# Nanobody substitutions against methylated-DNA--protein-cysteine methyltransferase

Target, methylated-DNA--protein-cysteine methyltransferase: MRTEYIDAVLRIAALIPSGRVLAYGDVAEMINNGGPRPIGSVMSHYGDQVPWWRVLRASGRPPEGHDERALAQYRLEQTPLRGKTSGEDSSWRVDIVQARWQPDEQSWLEIDRIADSLEPAVRVLSEPDDLMGS

Starting nanobody, numbered sequentially along the chain: QVQLVEYGGGSVQAGGYLRLSCVASGSISEFTTVGWYRQAPGKERELVASIHSSPFTSYADSVKGRFTISRDNAKNTVYLQMNSLKPEDTAVYYCAAISRINPSELYWGQGTQVTVSS

This is the structural model for those sequences.
């Protein structure tokens, strides 16, 4: 996976405000470069550098294997949750409808700058930049 | 056993400033996230600022540009610098933290009163 792609994903994750979230597919759409699975891979391998709990599955569940760590962060940030967070029948998830980040104009400018640094991955895996630099 | 203690509360005139301190009994670097909250009478507790160990900070819209959260590992302290204070900032201020070792728990301080008079 290219370093520029990893950096772009992490930079977008770092923009998400406390108490707000994005699904993997939201990040993928913002950078317009591939689907949600590469986003999940970046977060799994490099996520400790950013507020990783703010990027989650479309269901509202945190990244697999991190429920307790993520729940503590959501409680600290007062992220909207659904379901029971305690008791024998713990079934919580993030209430994505309420918690989804709606970027303001300034944030969209930054997101667009990040995305514009990349070529679309869906159709072209190699970048013309190497050819243009020669 | 981890304890957090807040210092620096008090009374101040509108437009003034205060600096709150959150001091940990152990190393503050053992926490991934530290947050400052406030609770005014009759209102729910709200997060006003947070700082992560990968030094990302976040602020409530109501305090952006006026409050600054910072971390000093050498002093085992997280600060909240509060400038341009308004009567609406009057509240009990609490710090809370998430441990790296026991991340399912929030650790809370006892709170410190901030009063801003017009």
């Amino acid at each position: 996976m290219r370093t520029e792609y990893i950096d772009a994903v992490l930079r977008i994750a770092a923009l998400i405000p406390s108490g707000r979230v994005l699904a993997y597919g939201d990040v993928a759409e913002m950078i317009n470069n591939g689907g949600p699975r590469p986003i999940g891979s970046v977060m799994s391998h490099y996520g400790d550098q950013v507020p990783w709990w703010r990027v989650l599955r479309a269901s509202g569940r945190p990244p697999e294997g991190h429920d307790e760590r993520a729940l503590a962060q959501y409680r600290l940030e007062q992220t909207p949750l659904r379901g029971k967070t305690s008791g024998e029948d713990s079934s919580w998830r993030v209430d994505i409808v309420q918690a989804r980040w709606q970027p303001d104009e300034q944030s969209w400018l930054e997101i667009d700058r990040i995305a514009d640094s990349l070529e679309p991955a869906v159709r072209v895996l190699s970048e013309p930049d190497d050819l243009m630099g020669s | 056993q981890v304890q957090l203690v807040e210092y620096g509360g008090g009374s101040v005139q509108a437009g003034g400033y205060l600096r709150l301190s959150c001091v940990a009994s152990g190393s503050i670097s053992e926490f991934t996230t530290v947050g400052w909250y406030r609770q005014a009478p009759g209102k729910e507790r709200e997060l006003v600022a947070s700082i992560h160990s990968s030094p990302f900070t976040s602020y409530a819209d109501s305090v952006k540009g006026r409050f600054t959260i910072s971390r000093d590992n050498a002093k085992n302290t997280v600060y909240l610098q509060m400038n341009s204070l308004k009567p609406e900032d009057t509240a009990v201020y609490y710090c809370a933290a998430i441990s790296r070792i026991n991340p399912s728990e929030l650790y809370w301080g006892q709170g410190t009163q901030v009063t801003v008079s017009s």

Every structure here, and every gain, loss or tie in binding, was computed rather than measured.

## 1. Positions 54, 56 and 98

The variant with S to D at position 54, F to Y at 56 and I to F at 98 lost much of its predicted affinity. It had no reliable placement on the target.

In the parent sequence, here the starting nanobody, CDR2 residue S54 hydrogen-bonded to the backbone of target D48, and F56 lay against target A14, Q49, V50 and P51. I98 in CDR3 touched target A72, Q73 and L76. An aspartate near D48 may have been repelled, but no substitution could be singled out.

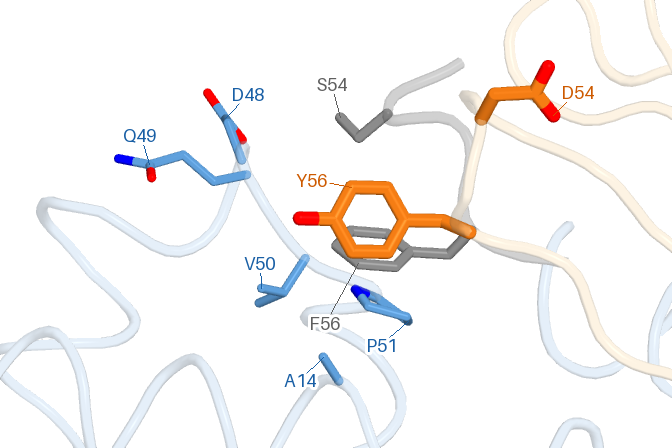
Substitutions at 54 and 56 on the parent's pose near target A14 and D48 to P51, with old side chains gray, new ones orange and target residues blue. In every panel, a dashed line is a polar contact in that particular model; the text follows the consensus of the predictions, so the two can differ.

## 2. Positions 30, 53 and 54

Together, E to R at position 30, S to H at 53 and S to G at 54 made predicted binding far weaker. No dependable pose emerged. Of the original residues, only S54 had a steady target contact, and glycine removed its hydroxyl and added flexibility. Whether that caused the loss remained unclear.

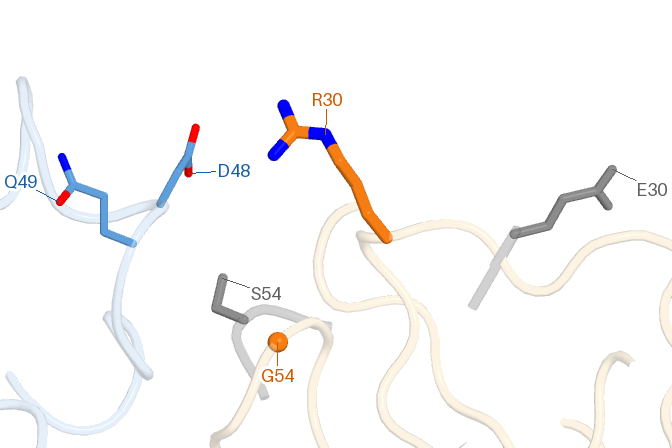
Substitutions at 30 and 54 on the parent's pose, with target D48 and Q49.

## 3. Position 104

With S to D at position 104, the modelled hold on the target was far looser than the parent's. The binding mode became uncertain. S104 in CDR3 had rested against target E68, so aspartate probably brought like charges together.

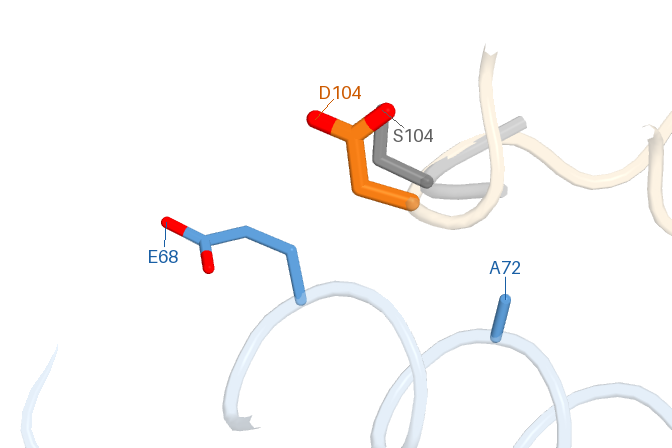
S to D at position 104, with target E68 and A72.

## 4. Position 50

S to A at position 50 left predicted affinity about unchanged. This CDR2 serine had only grazed target S18 and L76, and alanine still grazed L76, suggesting that the hydroxyl contributed little here.

Elsewhere, binder F56 exchanged target A14 for W53, binder T32 lost its hydrogen bond to target Q73, and binder S58 left target S18. The substitution was not kept.

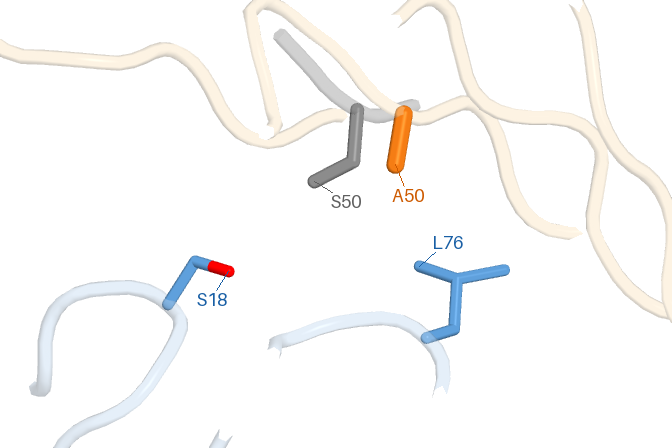
S to A at position 50, with target S18 and L76.

## 5. Position 101

For I to R at position 101, the computed verdict was a gain. Neither side chain at this CDR3 position touched the target steadily, so direct contacts did not explain it.

The backbone of binder S104 gained a hydrogen bond to target R75, binder F56 moved from target A14 to W53, and binder T32 lost its bond to target Q73. Arginine may have suited an exposed site better or shifted the loop. This variant became the parent sequence.

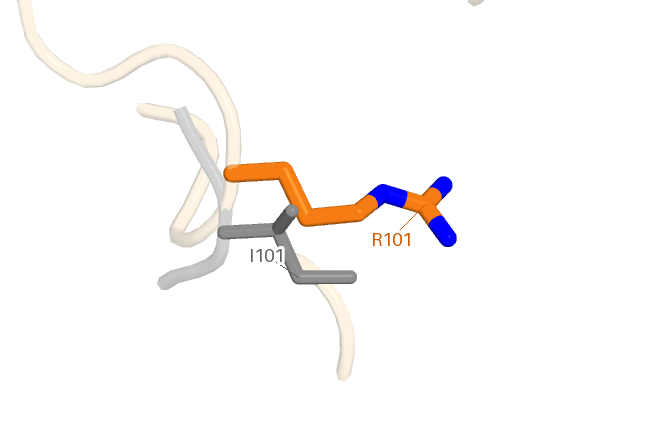
I to R at position 101, with no target residue close enough to draw.

## 6. Positions 56, 98 and 106

The binder bearing F to Y at position 56, I to L at 98 and L to F at 106 was predicted to engage the target far less tightly than its parent. It could not be placed with confidence.

F56 had covered target Q49 to P51 and W53, while I98 and L106 in CDR3 both touched target L76. Reshaping those two nonpolar side chains may have spoiled their shared fit, although the effects were not separable.

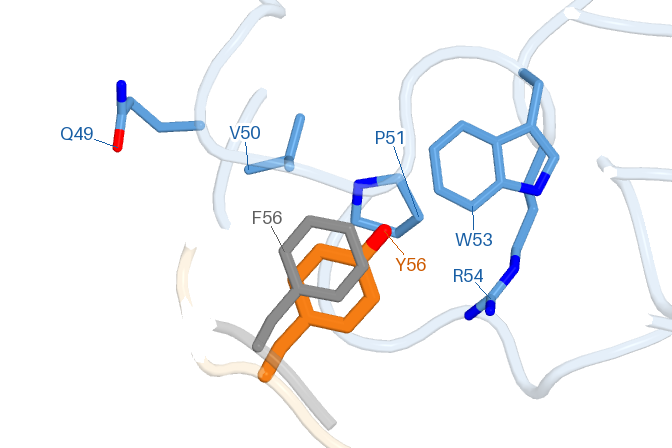
F to Y at position 56, with target Q49, V50, P51, W53 and R54.

## 7. Positions 33, 56 and 106

The variant with T to W at position 33, F to N at 56 and L to R at 106 lost predicted affinity heavily. No convincing complex was found.

T33 in CDR1 had hydrogen-bonded to target Q73 and, like binder L106, touched target L76. The substitutions put bulk and charge beside that leucine and removed the ring covering target P51. Any of these could have contributed.

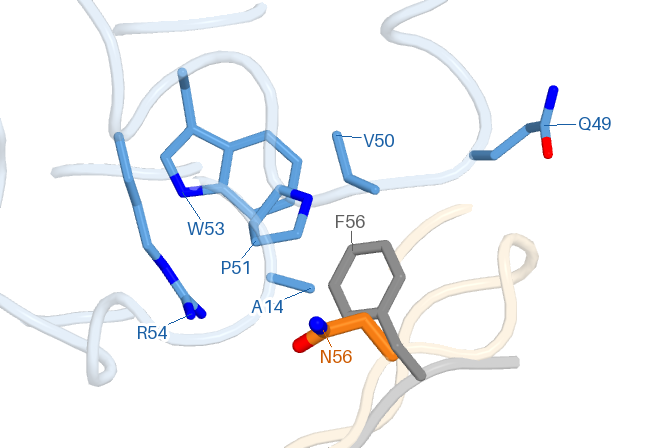
F to N at position 56 on the parent's pose, with target A14, Q49 to P51, W53 and R54.

## 8. Position 104

S to V at position 104 made predicted binding weaker. Valine kept the contact with target E68, but the backbone hydrogen bond to target R75 disappeared, even as binder T32 regained its bond to target Q73. The branched side chain may have nudged the loop's backbone. The parent retained serine.

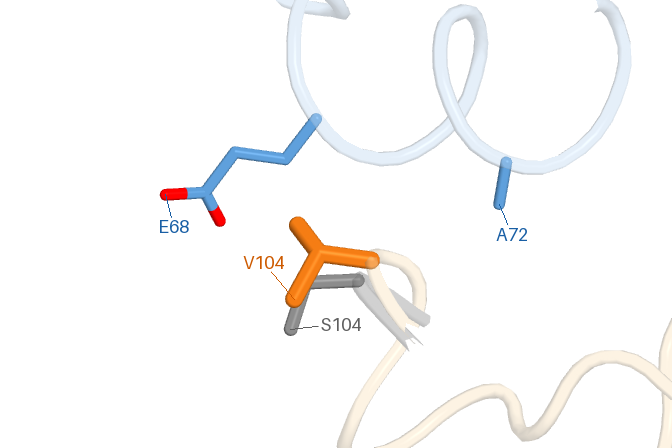
S to V at position 104, with target E68 and A72.

## 9. Position 33

With T to I at position 33, the computed hold was much looser than the parent's. No trustworthy pose remained. Threonine had offered a hydrogen bond to target Q73 alongside contact with target L76. Isoleucine is also branched, but larger and without a hydroxyl, so the site probably needed a small polar residue.

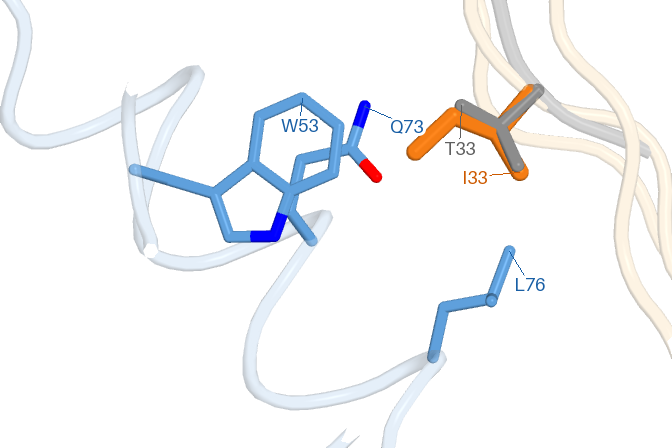
T to I at position 33 on the parent's pose, with target W53, Q73 and L76.

## 10. Position 58

S to R at position 58 sharply decreased predicted affinity. The binder's placement became unreliable. In the parent, this CDR2 serine hydrogen-bonded to target R54, so a long, positive side chain probably met both crowding and repulsion.

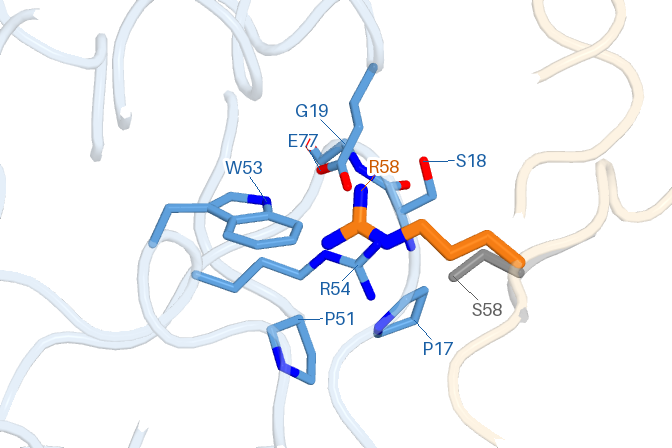
S to R at position 58 on the parent's pose, with target residues including S18, P51 and R54.

## 11. Position 50

For S to L at position 50, the computed verdict was a large loss. The model settled on no clear pose. Serine had only brushed target L76 and alanine had been tolerated, which suggested a space too small for leucine.

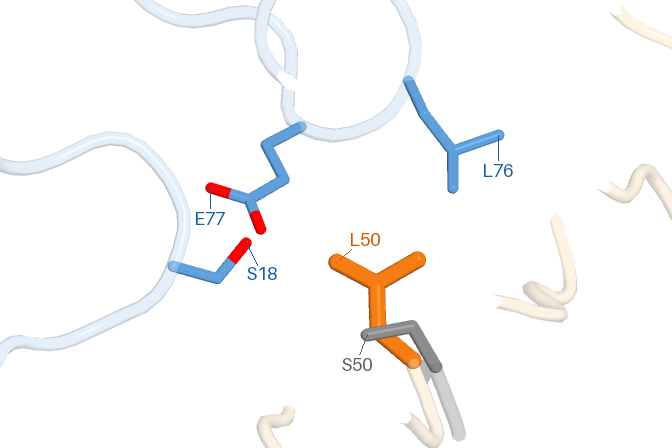
S to L at position 50, with target S18, L76 and E77.

## 12. Positions 54, 58 and 106

The binder bearing S to T at positions 54 and 58 and L to R at 106 was expected to engage the target less tightly than its parent. It also adopted a different pose.

Position 54 left target D48 and Q49 for E29, and position 58 gave up its bond to target R54 to skim Q102 and P103. Binder R106 formed a salt bridge with target E105 in place of leucine's contact with L76. These new contacts apparently did not compensate for the old ones.

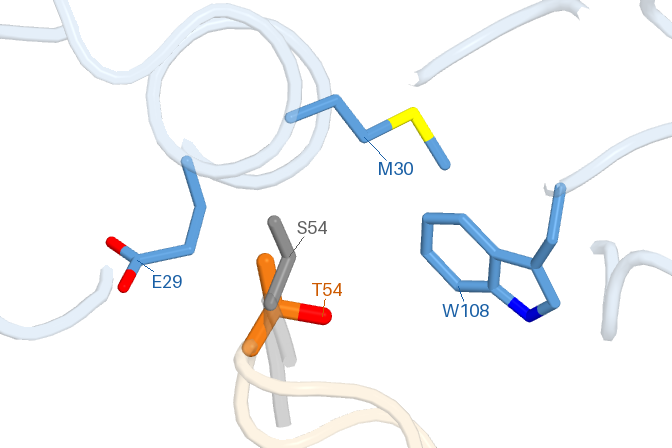
S to T at position 54, with the old binder laid onto the new pose near target E29, M30 and W108.

## 13. Position 106

The variant with L to I at position 106 lost predicted affinity. Isoleucine still touched target L76 and also reached R75. Binder T32, F56 and S58 gained contacts with target Q73, A14 and S18, respectively.

However, binder L47 left target L76, S54 lost its bond to target D48, and F56 left target W53. Moving the side chain's branch point may have shifted how the whole binder sat.

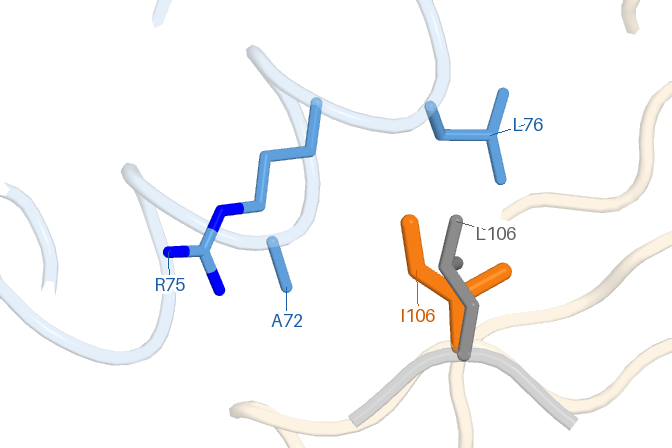
L to I at position 106, with target A72, R75 and L76.

## 14. Position 30

E to S at position 30 made predicted binding much weaker. Neither residue at this CDR1 position had a steady target contact. Binder F56 traded target W53 for A14, while binder L47 and P103 lost target L76 and E68, respectively. These distant changes did not readily explain so large a loss.

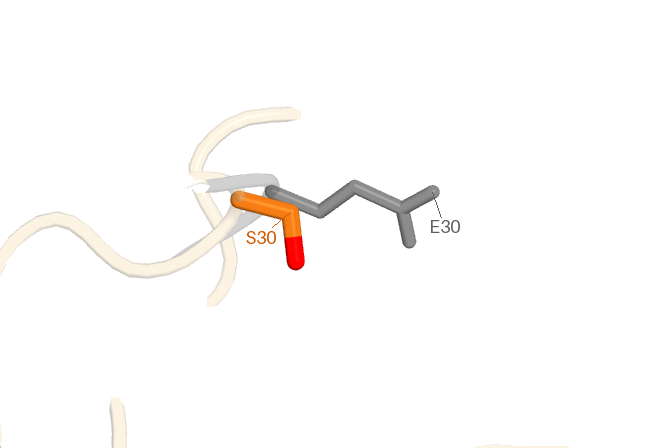
E to S at position 30, with no target residue close enough to draw.

## 15. Positions 54, 104 and 106

With S to N at position 54, S to T at 104 and L to K at 106, the modelled hold was far looser than the parent's. The pose changed too.

Position 54 lost target D48 and Q49, and position 104 lost target E68 and R75, neither finding a steady replacement. Binder K106 paired with target E105 instead of touching L76. As in variant 12, a positive residue here accompanied relocation, though it was never tested alone.

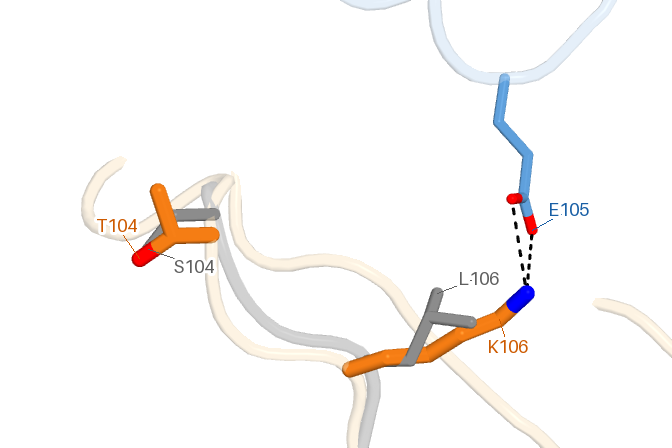
Substitutions at 104 and 106, with the old binder laid onto the new pose near target E105.

## 16. Positions 53, 56 and 104

Combining S to N at position 53, F to Y at 56 and S to V at 104 increased predicted affinity. Where S53 in CDR2 had no steady partner, the longer asparagine hydrogen-bonded to the backbone of target Q49. Y56 kept target V50 and P51 and gained A14, but left Q49 and W53. V104 kept target E68 without the backbone bond to R75.

Binder S50 gained a hydrogen bond to target S18, H52 reached target P51, and S58 reached target P17. Binder S54 and S58 lost their bonds to target D48 and R54, and L47 left target L76.

Valine alone had been unfavorable and tyrosine had appeared in two losing combinations, so the gain could be assigned only to the set. This variant became the parent sequence.

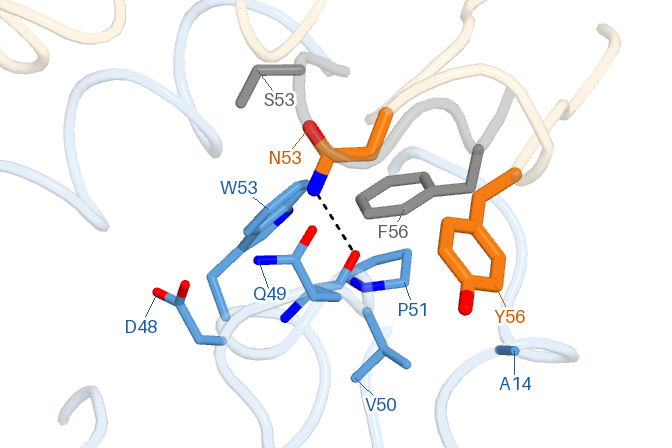
Substitutions at 53 and 56, with target A14, D48 to P51 and W53.

## 17. Positions 33, 52 and 106

For T to L at position 33, H to S at 52 and L to F at 106, the computed verdict was a large loss. No credible pose was obtained.

H52 in CDR2 had bonded to the backbone of target Q49 and lain against V50, P51 and W53, a surface serine could hardly cover. Leucine at 33 removed the hydroxyl facing target Q73, and phenylalanine at 106 added bulk near target A72 and L76. Each was a plausible cause.

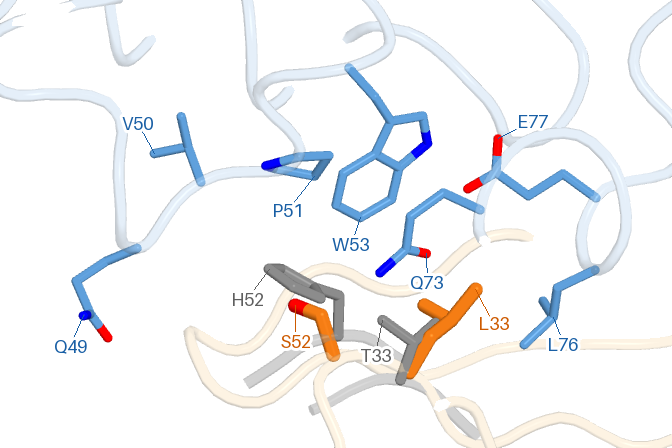
Substitutions at 33 and 52 on the parent's pose, with target Q49 to P51, W53, Q73, L76 and E77.

## What the predictions favored

Variant 16 was the best design, with a confidently modelled interface and far stronger predicted binding than the start. It carried I to R at position 101, S to N at 53, F to Y at 56 and S to V at 104.

Final sequence: QVQLVEYGGGSVQAGGYLRLSCVASGSISEFTTVGWYRQAPGKERELVASIHNSPYTSYADSVKGRFTISRDNAKNTVYLQMNSLKPEDTAVYYCAAISRRNPVELYWGQGTQVTVSS

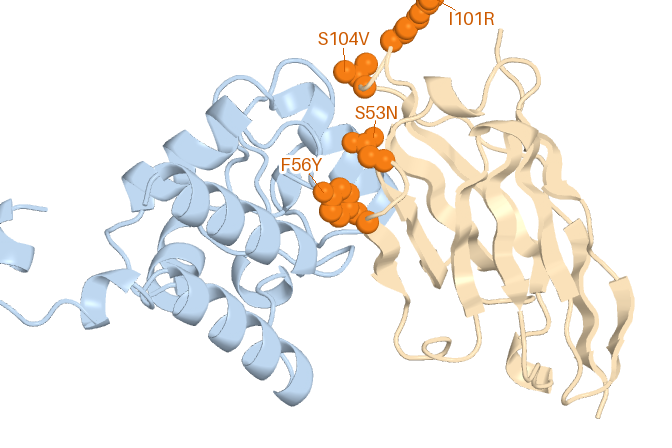
The final complex, with the target pale blue, the binder pale orange and side chains differing from the start as orange spheres.

The predictions favored a close fit around target L76, supplied by binder T33, Y37, I98 and L106. Threonine at 33 also provided a hydrogen bond to target Q73, and leucine at 106 outperformed isoleucine. Framework residues R45 and L47, never varied, made backbone hydrogen bonds with target Q78.

On the patch around target V50 and P51, the favored design placed rings at binder positions 52 and 56, with H52 and N53 bonding to the target's Q49 backbone. Positions 50 and 58, near target S18, suited small side chains. Arginine at 101 and glutamate at 30 were preferred despite lacking steady contacts, while valine at 104 was favored only in combination.

The predictions argued against bulk at binder position 50, a larger nonpolar residue at 33, and like charges facing each other, whether at 58 near target R54 or at 104 near target E68.